A protein surface that mixes oily side chains with acidic ones poses a chemical problem. Covering the oily groups releases water favorably, but covering a carboxylate takes away water that it needs. The site considered here, on a bacterial nucleotidyltransferase domain-containing protein, has both kinds, and the binder is a 116-residue nanobody.

Target sequence: MSVQGGFQIREVVDWGAGERRRRRLEAELERIVAALPQLGVRRAILFGSLARGDVGGQSDLDLIFIVDTGEPFIERCGRFYQALAPAVGMDLLVYTPAELEAMRERPFLRHALRNAKVIYEA

Starting nanobody: QLQLVESGGGLVQAGGSMRLSCAASGSIYRSIMGWHRQAPGKQRELVAAINRVPTPYDDSVKGRFTISRDNTKNTVYLQMNSLKVEDTAVYYCARADFSPGYKIYWGQGTQVTVSS

In silico complex, binder last:
């Protein structure tokens, strides 16, 4: 428990910031999904705040792409990121099917995928 | 300027262990951090990467090497166990940020030499 020490946390709450951010994220997601077929993506999975429905004013897109590739992980993420040129913050993970299967039972992915949504499948 | 400083390299006997560190000059929370290595006469290859979610390891080091990070110190680590002579290489820390113009930043490298 954080000790407040007589300190009061005061916030100015902008009730519309999360909704405006959600609309921006959803618009960008729609553009990205439309581009996936020509990029050879087999499946795209949305996770994080947009998938959970708790978008804040600084939320990012959190996406997993499933592709067949021999590229090293960092380079493949860079290739897709550059090809999509997202207008919002985006965390992008690009796995092969074998890699996703090998990693899906790790605690973080198991938790993250609980509320994830498959948003594209070839 | 974004800087990556590797440390922890050196000489070690086969079967031994070594831990590499890479300190970043700024927050690594949203970054993909990676370790690559380059042996003499060979191409640079990915060893391991990490970000907010798990990432794959290279098959040749799977089970022997573990990547981890400490976001409060903006540092990533590579724990290397059961070292083999073929692990001898210069090890490079790499950072990639998800931002416009996605760019990979490299450290200067640290030598790991595994003797038989």
């Amino acid at each position: 428990m954080s000790v407040q020490g007589g300190f009061q946390i005061r916030e100015v709450v902008d009730w519309g910031a999360g909704e405006r951010r959600r609309r921006r994220l959803e618009a960008e997601l729609e553009r990205i999904v439309a581009a996936l077929p020509q990029l050879g993506v087999r499946r795209a999975i949305l996770f994080g705040s947009l998938a959970r429905g708790d978008v804040g004013g600084q939320s990012d897109l959190d996406l997993i792409f499933i592709v067949d590739t021999g590229e090293p992980f960092i380079e493949r993420c860079g290739r897709f990121y550059q090809a999509l040129a997202p207008a919002v913050g985006m965390d992008l993970l690009v796995y092969t099917p074998a890699e996703l299967e090998a990693m899906r039972e790790r605690p973080f992915l198991r938790h993250a995928l609980r509320n994830a949504k498959v948003i594209y499948e070839a | 300027q974004l800087q990556l400083v590797e440390s922890g390299g050196g000489l070690v006997q086969a079967g031994g262990s070594m831990r590499l560190s890479c300190a970043a000059s700024g927050s690594i929370y949203r970054s993909i951090m990676g370790w690559h290595r380059q042996a003499p006469g060979k191409q640079r290859e990915l060893v391991a990467a990490i970000n907010r979610v798990p990432t794959p390891y290279d098959d040749s080091v799977k089970g022997r090497f573990t990547i981890s990070r400490d976001n409060t110190k903006n540092t990533v680590y590579l724990q290397m166990n059961s070292l083999k002579v073929e692990d001898t290489a210069v090890y490079y820390c790499a950072r990639a940020d998800f931002s416009p113009g996605y760019k990979i930043y490299w450290g200067q490298g640290t030598q790991v030499t595994v003797s038989s």

Residues are numbered sequentially along each chain, not by an antibody scheme, and every change is in the binder. All structures and outcomes are computational predictions, not measurements. The starting design has no reliably predicted position on the target.

Q: Assume p.Arg30Phe is introduced into CDR1 of the starting design. Is binding predicted to drop?

A: Yes, it is predicted to drop. A flexible, positive side chain gives way to a neutral aromatic ring. Neither version docks convincingly, so contacts cannot explain the result.

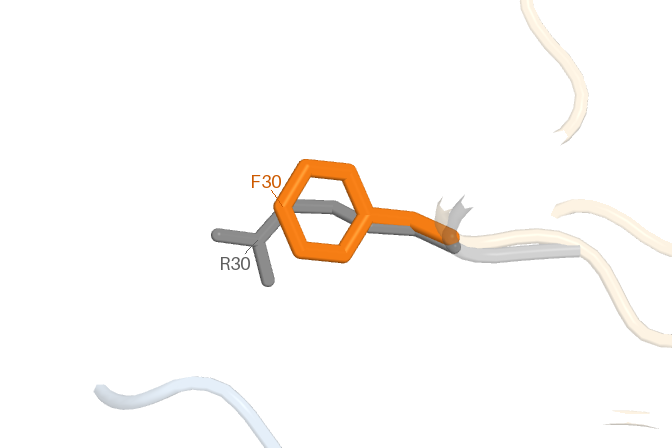
Close-up of p.Arg30Phe with the old binder laid onto the new pose, the old side chain gray and the new orange; target residues, blue in other close-ups, are too distant to be drawn. Only one of the repeated predictions is pictured each time, with dashes for its possible hydrogen bonds; the discussion ignores those that don't recur across predictions.

Q: Might the p.Arg30Trp variant be expected to bind the target more poorly?

A: Yes, poorer binding is expected. Tryptophan removes the same charge and adds a still larger ring, and the binder's placement remains uncertain.

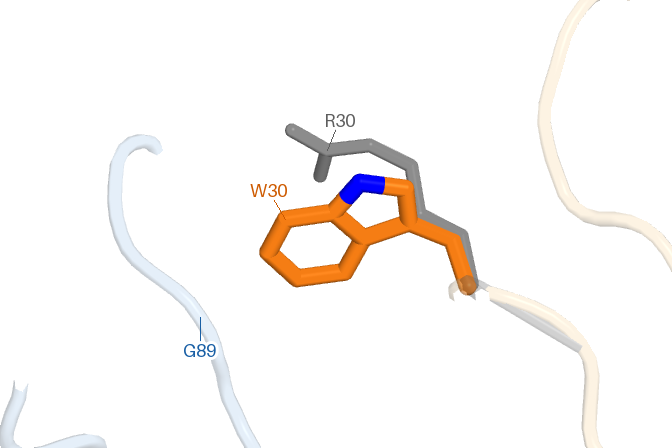
The p.Arg30Trp change near target Gly89, with the old binder laid onto the new pose.

Q: Can you tell me whether p.Tyr102Met improves or worsens predicted binding?

A: It worsens it. This CDR3 position trades its ring and hydroxyl for a flexible thioether, with no dependable model of the complex to show why that matters.

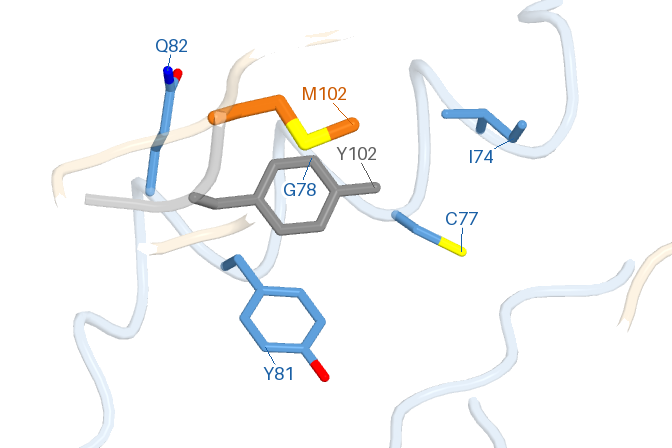
The p.Tyr102Met change with target Ile74, Cys77, Gly78, Tyr81 and Gln82.

Q: For the p.Ile32Leu variant, in which direction, if any, does computed binding move?

A: Downward. The CDR1 side chain keeps its size and oily character while its branch moves outward. Its contacts are too uncertain to interpret.

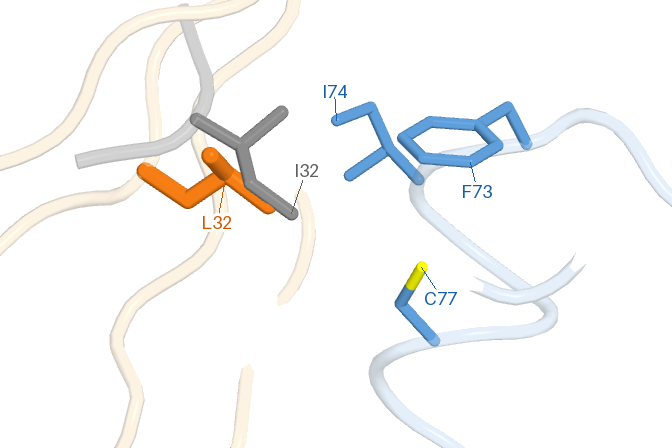
The p.Ile32Leu change with target Phe73, Ile74 and Cys77.

Q: Would the p.Ser99Leu variant be a stronger or a weaker candidate for binding?

A: Weaker, the prediction suggests. Replacing a small polar residue in CDR3 with a larger hydrophobic one still leaves the binder without a settled position.

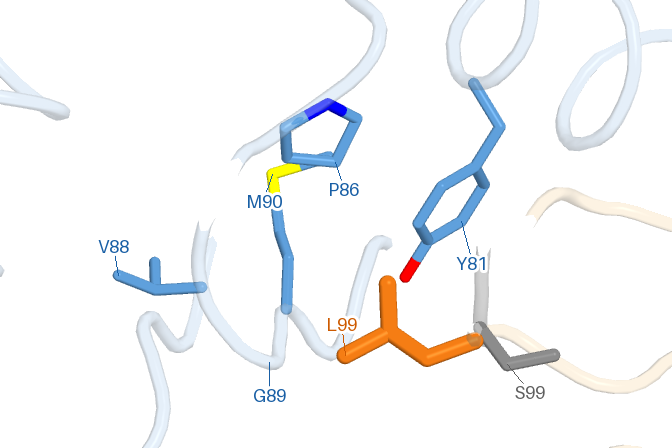
The p.Ser99Leu change with target Tyr81, Pro86, Val88, Gly89 and Met90.

Q: Does p.Arg30His + p.Phe98His make this a better binder?

A: No, it is predicted to be a worse one. Histidine, polar and usually neutral, replaces a charge in CDR1 and a hydrophobic ring in CDR3. Their effects cannot be separated, and no trustworthy interface emerges. The starting sequence remains the best design so far.

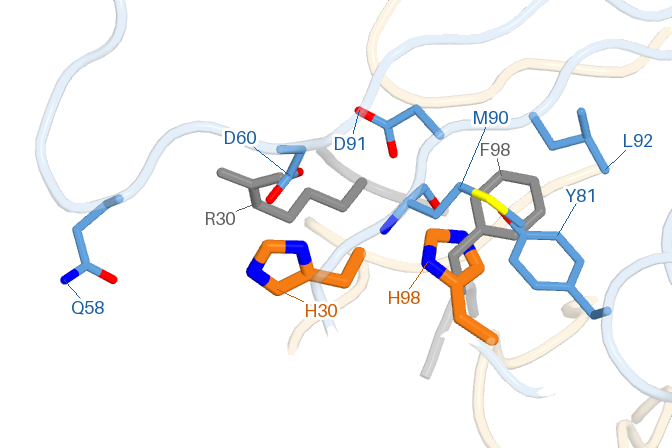
The p.Arg30His + p.Phe98His changes with target Gln58, Asp60, Tyr81, Met90, Asp91 and Leu92.

Q: Assume p.Arg52Lys is introduced. Is binding predicted to drop?

A: No, it is predicted to rise sharply, and the change is carried forward. The binder now takes a defined position, with Lys52 in CDR2 forming salt bridges to target Asp62 and Asp91. Arginine is also positive, so charge alone cannot explain the gain. Lysine's compact ammonium group may fit these strand carboxylates better than a broad, flat guanidinium does.

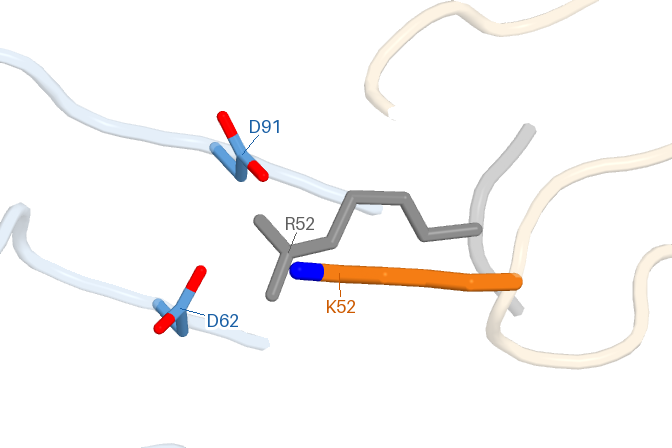
The p.Arg52Lys change with target Asp62 and Asp91.

Q: Might adding p.Tyr102Phe to the Lys52 design be expected to weaken binding?

A: Yes, much poorer binding is expected. Binder Tyr102 hydrogen-bonds to the backbone of target Ile74 and lies along a helix, against Ile74, Cys77, Gly78 and Tyr81. Phenylalanine loses that bond and sits farther along, touching target Gly78, Tyr81 and Gln82, with a backbone hydrogen bond to Gln82.

Among other shifts, binder Ile32 leaves target Phe73 and binder Phe98 leaves target Met90. The tyrosine hydroxyl probably holds the ring in register on the helix, and it stays in the design.

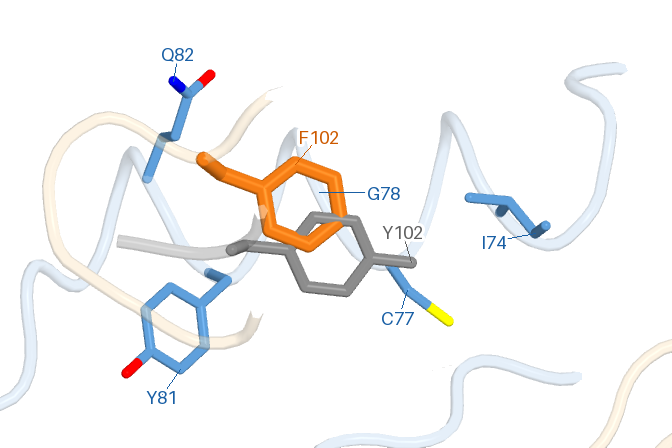
The p.Tyr102Phe change with target Ile74, Cys77, Gly78, Tyr81 and Gln82.

Q: Can you tell me whether p.Val53Leu improves or worsens modelled binding?

A: It improves it. Valine in CDR2 rests against target Phe47 and Leu93. Leucine keeps those partners and also reaches target Ile64, while neighboring binder Pro54 gains contact with target Met103. The extra carbon seems to fill this hydrophobic patch more completely. Leu53 joins Lys52 in the best design so far.

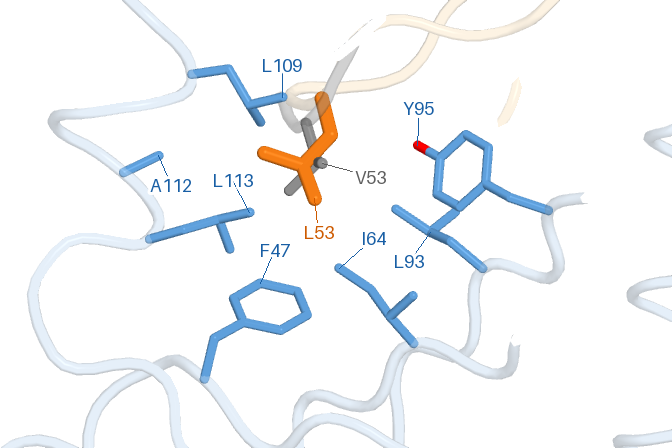
The p.Val53Leu change with target residues including Phe47, Ile64, Leu93 and Leu109.

Q: For the p.Phe98Tyr variant, which way, if at all, does predicted binding shift?

A: Downward. Binder Phe98 makes a backbone hydrogen bond to target Tyr81 and nestles against Tyr81, Asp91 and Leu92. Tyrosine preserves all this and adds a hydrogen bond to the backbone of target Leu92. Other contacts form too, although binder Ile32 parts from target Leu93.

The local contacts do not explain the decline. Possibly the new bond fails to repay the cost of stripping water from the hydroxyl.

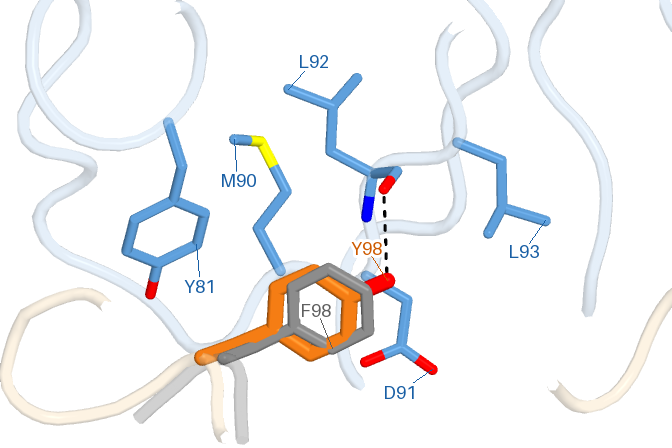
The p.Phe98Tyr change with target Tyr81, Met90, Asp91, Leu92 and Leu93.

Q: Does p.Ile32Leu + p.Ala94Val make this a better binder?

A: No, a far worse one is predicted. Binder Ile32 touches target Phe73, Ile74, Cys77 and Leu93, whereas leucine retains only Ile74. At the base of CDR3, Val94 presses against target Ile74, which alanine only grazed. Farther away, binder Arg30 loses its salt bridge to target Asp91, and binder Phe98 its backbone bond to target Tyr81.

Leucine may be the wrong shape, consistent with its earlier result alone, but valine could also be displacing the binder. Neither change is kept.

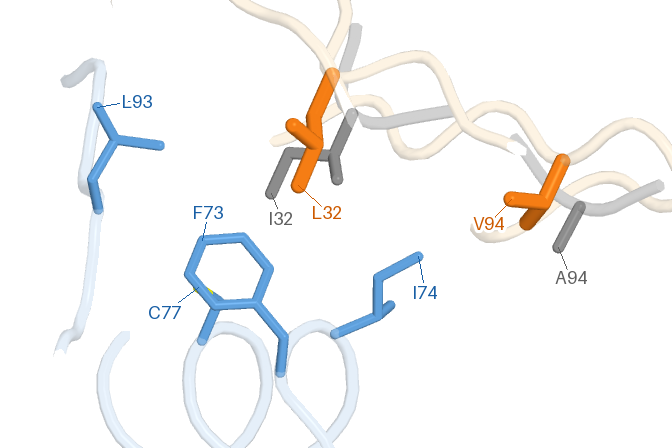
The p.Ile32Leu + p.Ala94Val changes with target Phe73, Ile74, Cys77 and Leu93.

Q: Assume p.Phe98Gln is introduced. Is binding predicted to drop?

A: Yes, it is predicted to drop steeply. Like tyrosine, glutamine keeps the contacts with target Tyr81, Asp91 and Leu92 and adds a hydrogen bond to the Leu92 backbone. Binder Ile32 again loses target Leu93, and binder Pro54 loses target Met103, despite gains elsewhere.

Together, these variants suggest that position 98 favors a nonpolar ring. Adding a polar group is costly, and giving up the ring as well costs more.

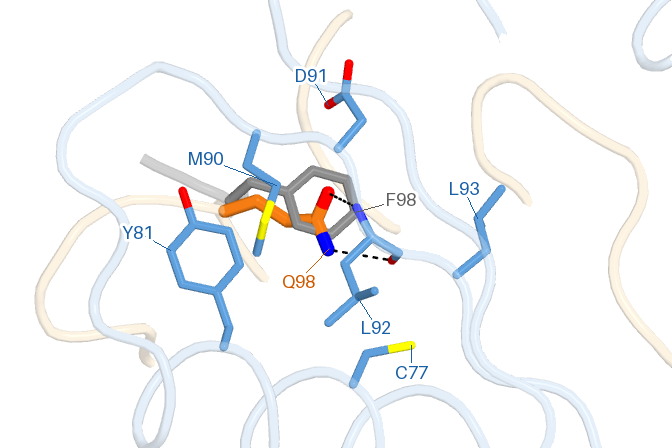
The p.Phe98Gln change with target residues including Tyr81, Met90, Asp91 and Leu92.

Q: Might the p.Pro54Met variant be expected to bind more poorly?

A: Yes, far poorer binding is expected. Proline in CDR2 contacts target Met103, Arg106, Phe108 and Leu109, and its backbone hydrogen-bonds to target Tyr95. Methionine loses that bond and lies against target Ile64, Leu93, Tyr95 and Leu109.

Binder Ile32 and Leu53 both lose target Leu93, and binder Lys62 comes near the similarly charged target Arg106. The long side chain may be intruding on a surface that other binder residues already cover.

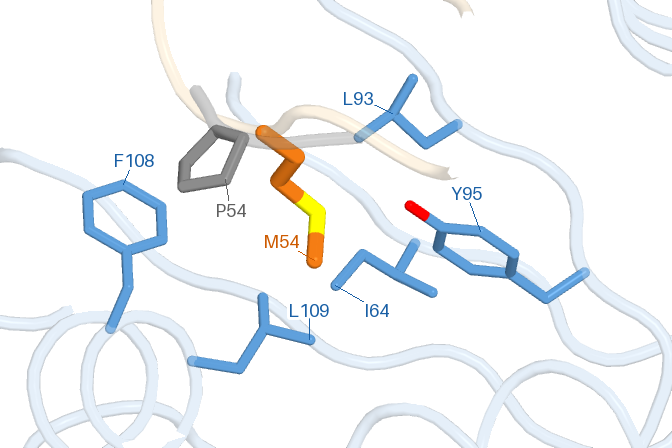
The p.Pro54Met change with target Ile64, Leu93, Tyr95, Phe108 and Leu109, the old binder laid onto the new pose.

Q: Can you tell me whether p.Gly101Trp improves or worsens computed binding?

A: It worsens it greatly. Glycine in CDR3 makes a backbone hydrogen bond to target Gln82, and with tryptophan the binder can no longer be placed reliably. The loop may lack room for so large a ring, or need a backbone shape that glycine adopts more easily.

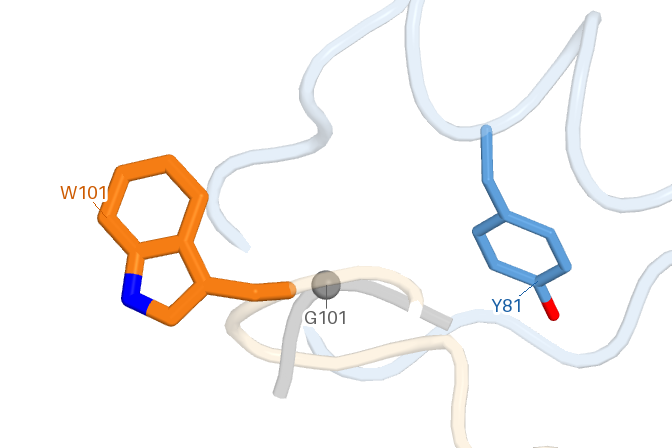
The p.Gly101Trp change with target Tyr81.

Q: For the p.Arg30Lys variant, what is the direction of any change in binding?

A: Predicted binding stays about level. Arginine forms salt bridges with target Asp60 and Asp91, while lysine keeps only Asp60. The link to Asp91 therefore seems dispensable, perhaps because binder Lys52 also pairs with that carboxylate. The best design so far retains Arg30.

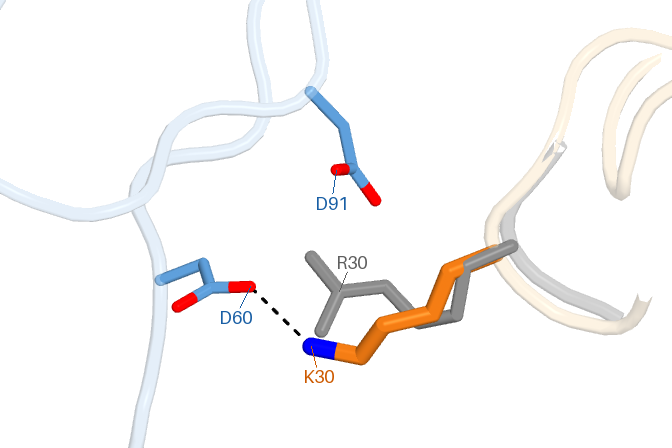
The p.Arg30Lys change with target Asp60 and Asp91.

Q: Would the p.Pro54Gly + p.Pro56Leu variant be a stronger or a weaker candidate for binding?

A: Stronger, by prediction, and both CDR2 changes are carried forward. Gly54 gives up proline's contacts and only brushes target Met103. Leu56 keeps its predecessor's contacts with target Phe73 and Glu99 and adds Tyr95.

Binder Asn51 gains a hydrogen bond to target Tyr95, and binder Lys52 now leans on target Phe47. Meanwhile, binder Thr55 leaves target Phe73, and binder Gly101 loses its bond to target Gln82. Removing two rigid prolines may let the loop settle more favorably, but neither change can be credited alone.

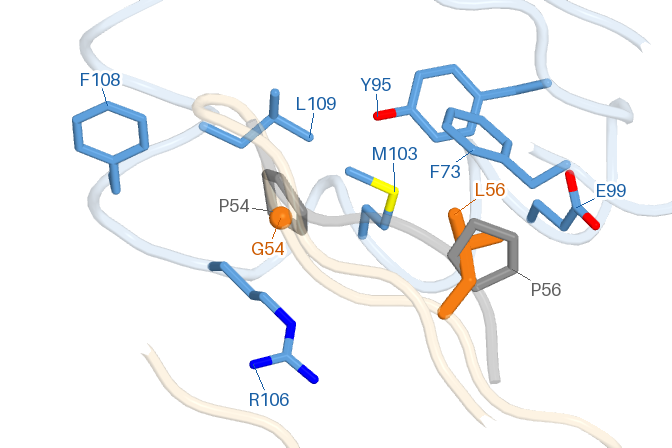
The p.Pro54Gly + p.Pro56Leu changes with target residues including Phe73, Tyr95, Glu99 and Met103.

Q: Does p.Ile32Met make this updated design a better binder?

A: No, it is predicted to be much worse. Isoleucine spans target Phe73, Ile74 and Cys77 on a helix and Leu93 on a strand. With methionine, no credible docking remains. Both side chains are hydrophobic, as is leucine, so isoleucine's stiffer shape, branched close to the backbone, is probably what suits this spot.

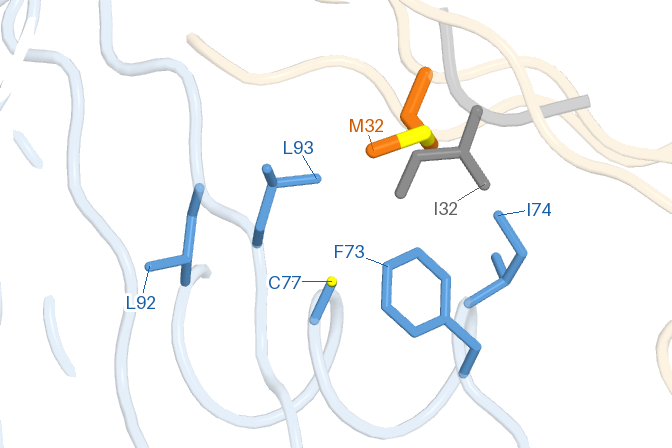
The p.Ile32Met change with target Phe73, Ile74, Cys77, Leu92 and Leu93.

Q: Assume p.Asn51Phe is introduced. Is binding predicted to drop?

A: Yes, a drop is predicted. Asparagine in CDR2 touches target Leu93 and hydrogen-bonds to Tyr95. Phenylalanine keeps Leu93 but cannot make that bond, and it sets a nonpolar ring against charged target Asp91.

Although new contacts appear elsewhere, binder Ile32 loses target Leu93, binder Lys52 loses target Phe47, and binder Arg30 loses its bridge to target Asp91. A small polar residue appears better suited to this boundary between oily and acidic surfaces.

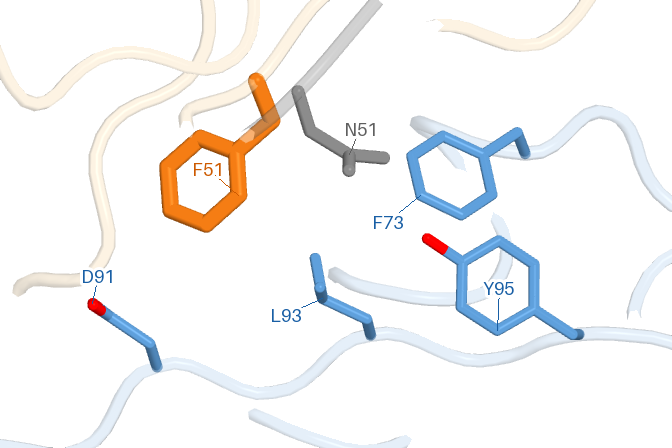
The p.Asn51Phe change with target Phe73, Asp91, Leu93 and Tyr95.

The best design overall carries p.Arg52Lys + p.Val53Leu + p.Pro54Gly + p.Pro56Leu. Its interface is confidently modelled, and it is predicted to bind far better than the starting nanobody.

Final sequence: QLQLVESGGGLVQAGGSMRLSCAASGSIYRSIMGWHRQAPGKQRELVAAINKLGTLYDDSVKGRFTISRDNTKNTVYLQMNSLKVEDTAVYYCARADFSPGYKIYWGQGTQVTVSS

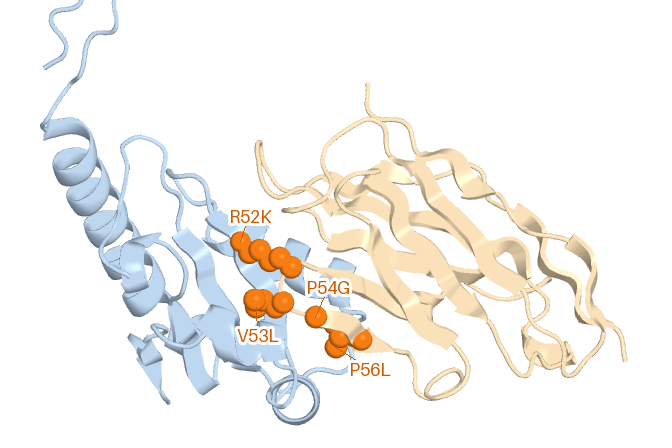
The final complex, with the target pale blue, the binder pale orange and the side chains that differ from the start shown as orange spheres.

Against this target, the predictions favor positive charge at the acidic patch and closely fitted hydrophobic side chains beside it. Binder position 52 calls for lysine facing target Asp62 and Asp91, while position 30 accepts arginine or lysine near target Asp60. Binder Ile32 and Leu53 cover the oily surface around target Leu93, and binder Leu46 and Ile104, never varied, add contacts with target Phe73 and Ile74, respectively.

Near target Tyr95, the favored binder arrangement is a hydrogen-bonding Asn51 together with the Gly54 and Leu56 pair. In CDR3, it is a plain aromatic ring at 98, glycine at 101, and a tyrosine at 102 whose hydroxyl reaches the target's backbone.

The predictions argue against polar replacements at binder position 98, bulky ones at 51, 54 or 101, reshaping Ile32, and removing the Tyr102 hydroxyl. An added hydrogen bond or a larger oily side chain is not enough by itself, and should be weighed against the water it displaces and the neighboring contacts it disturbs.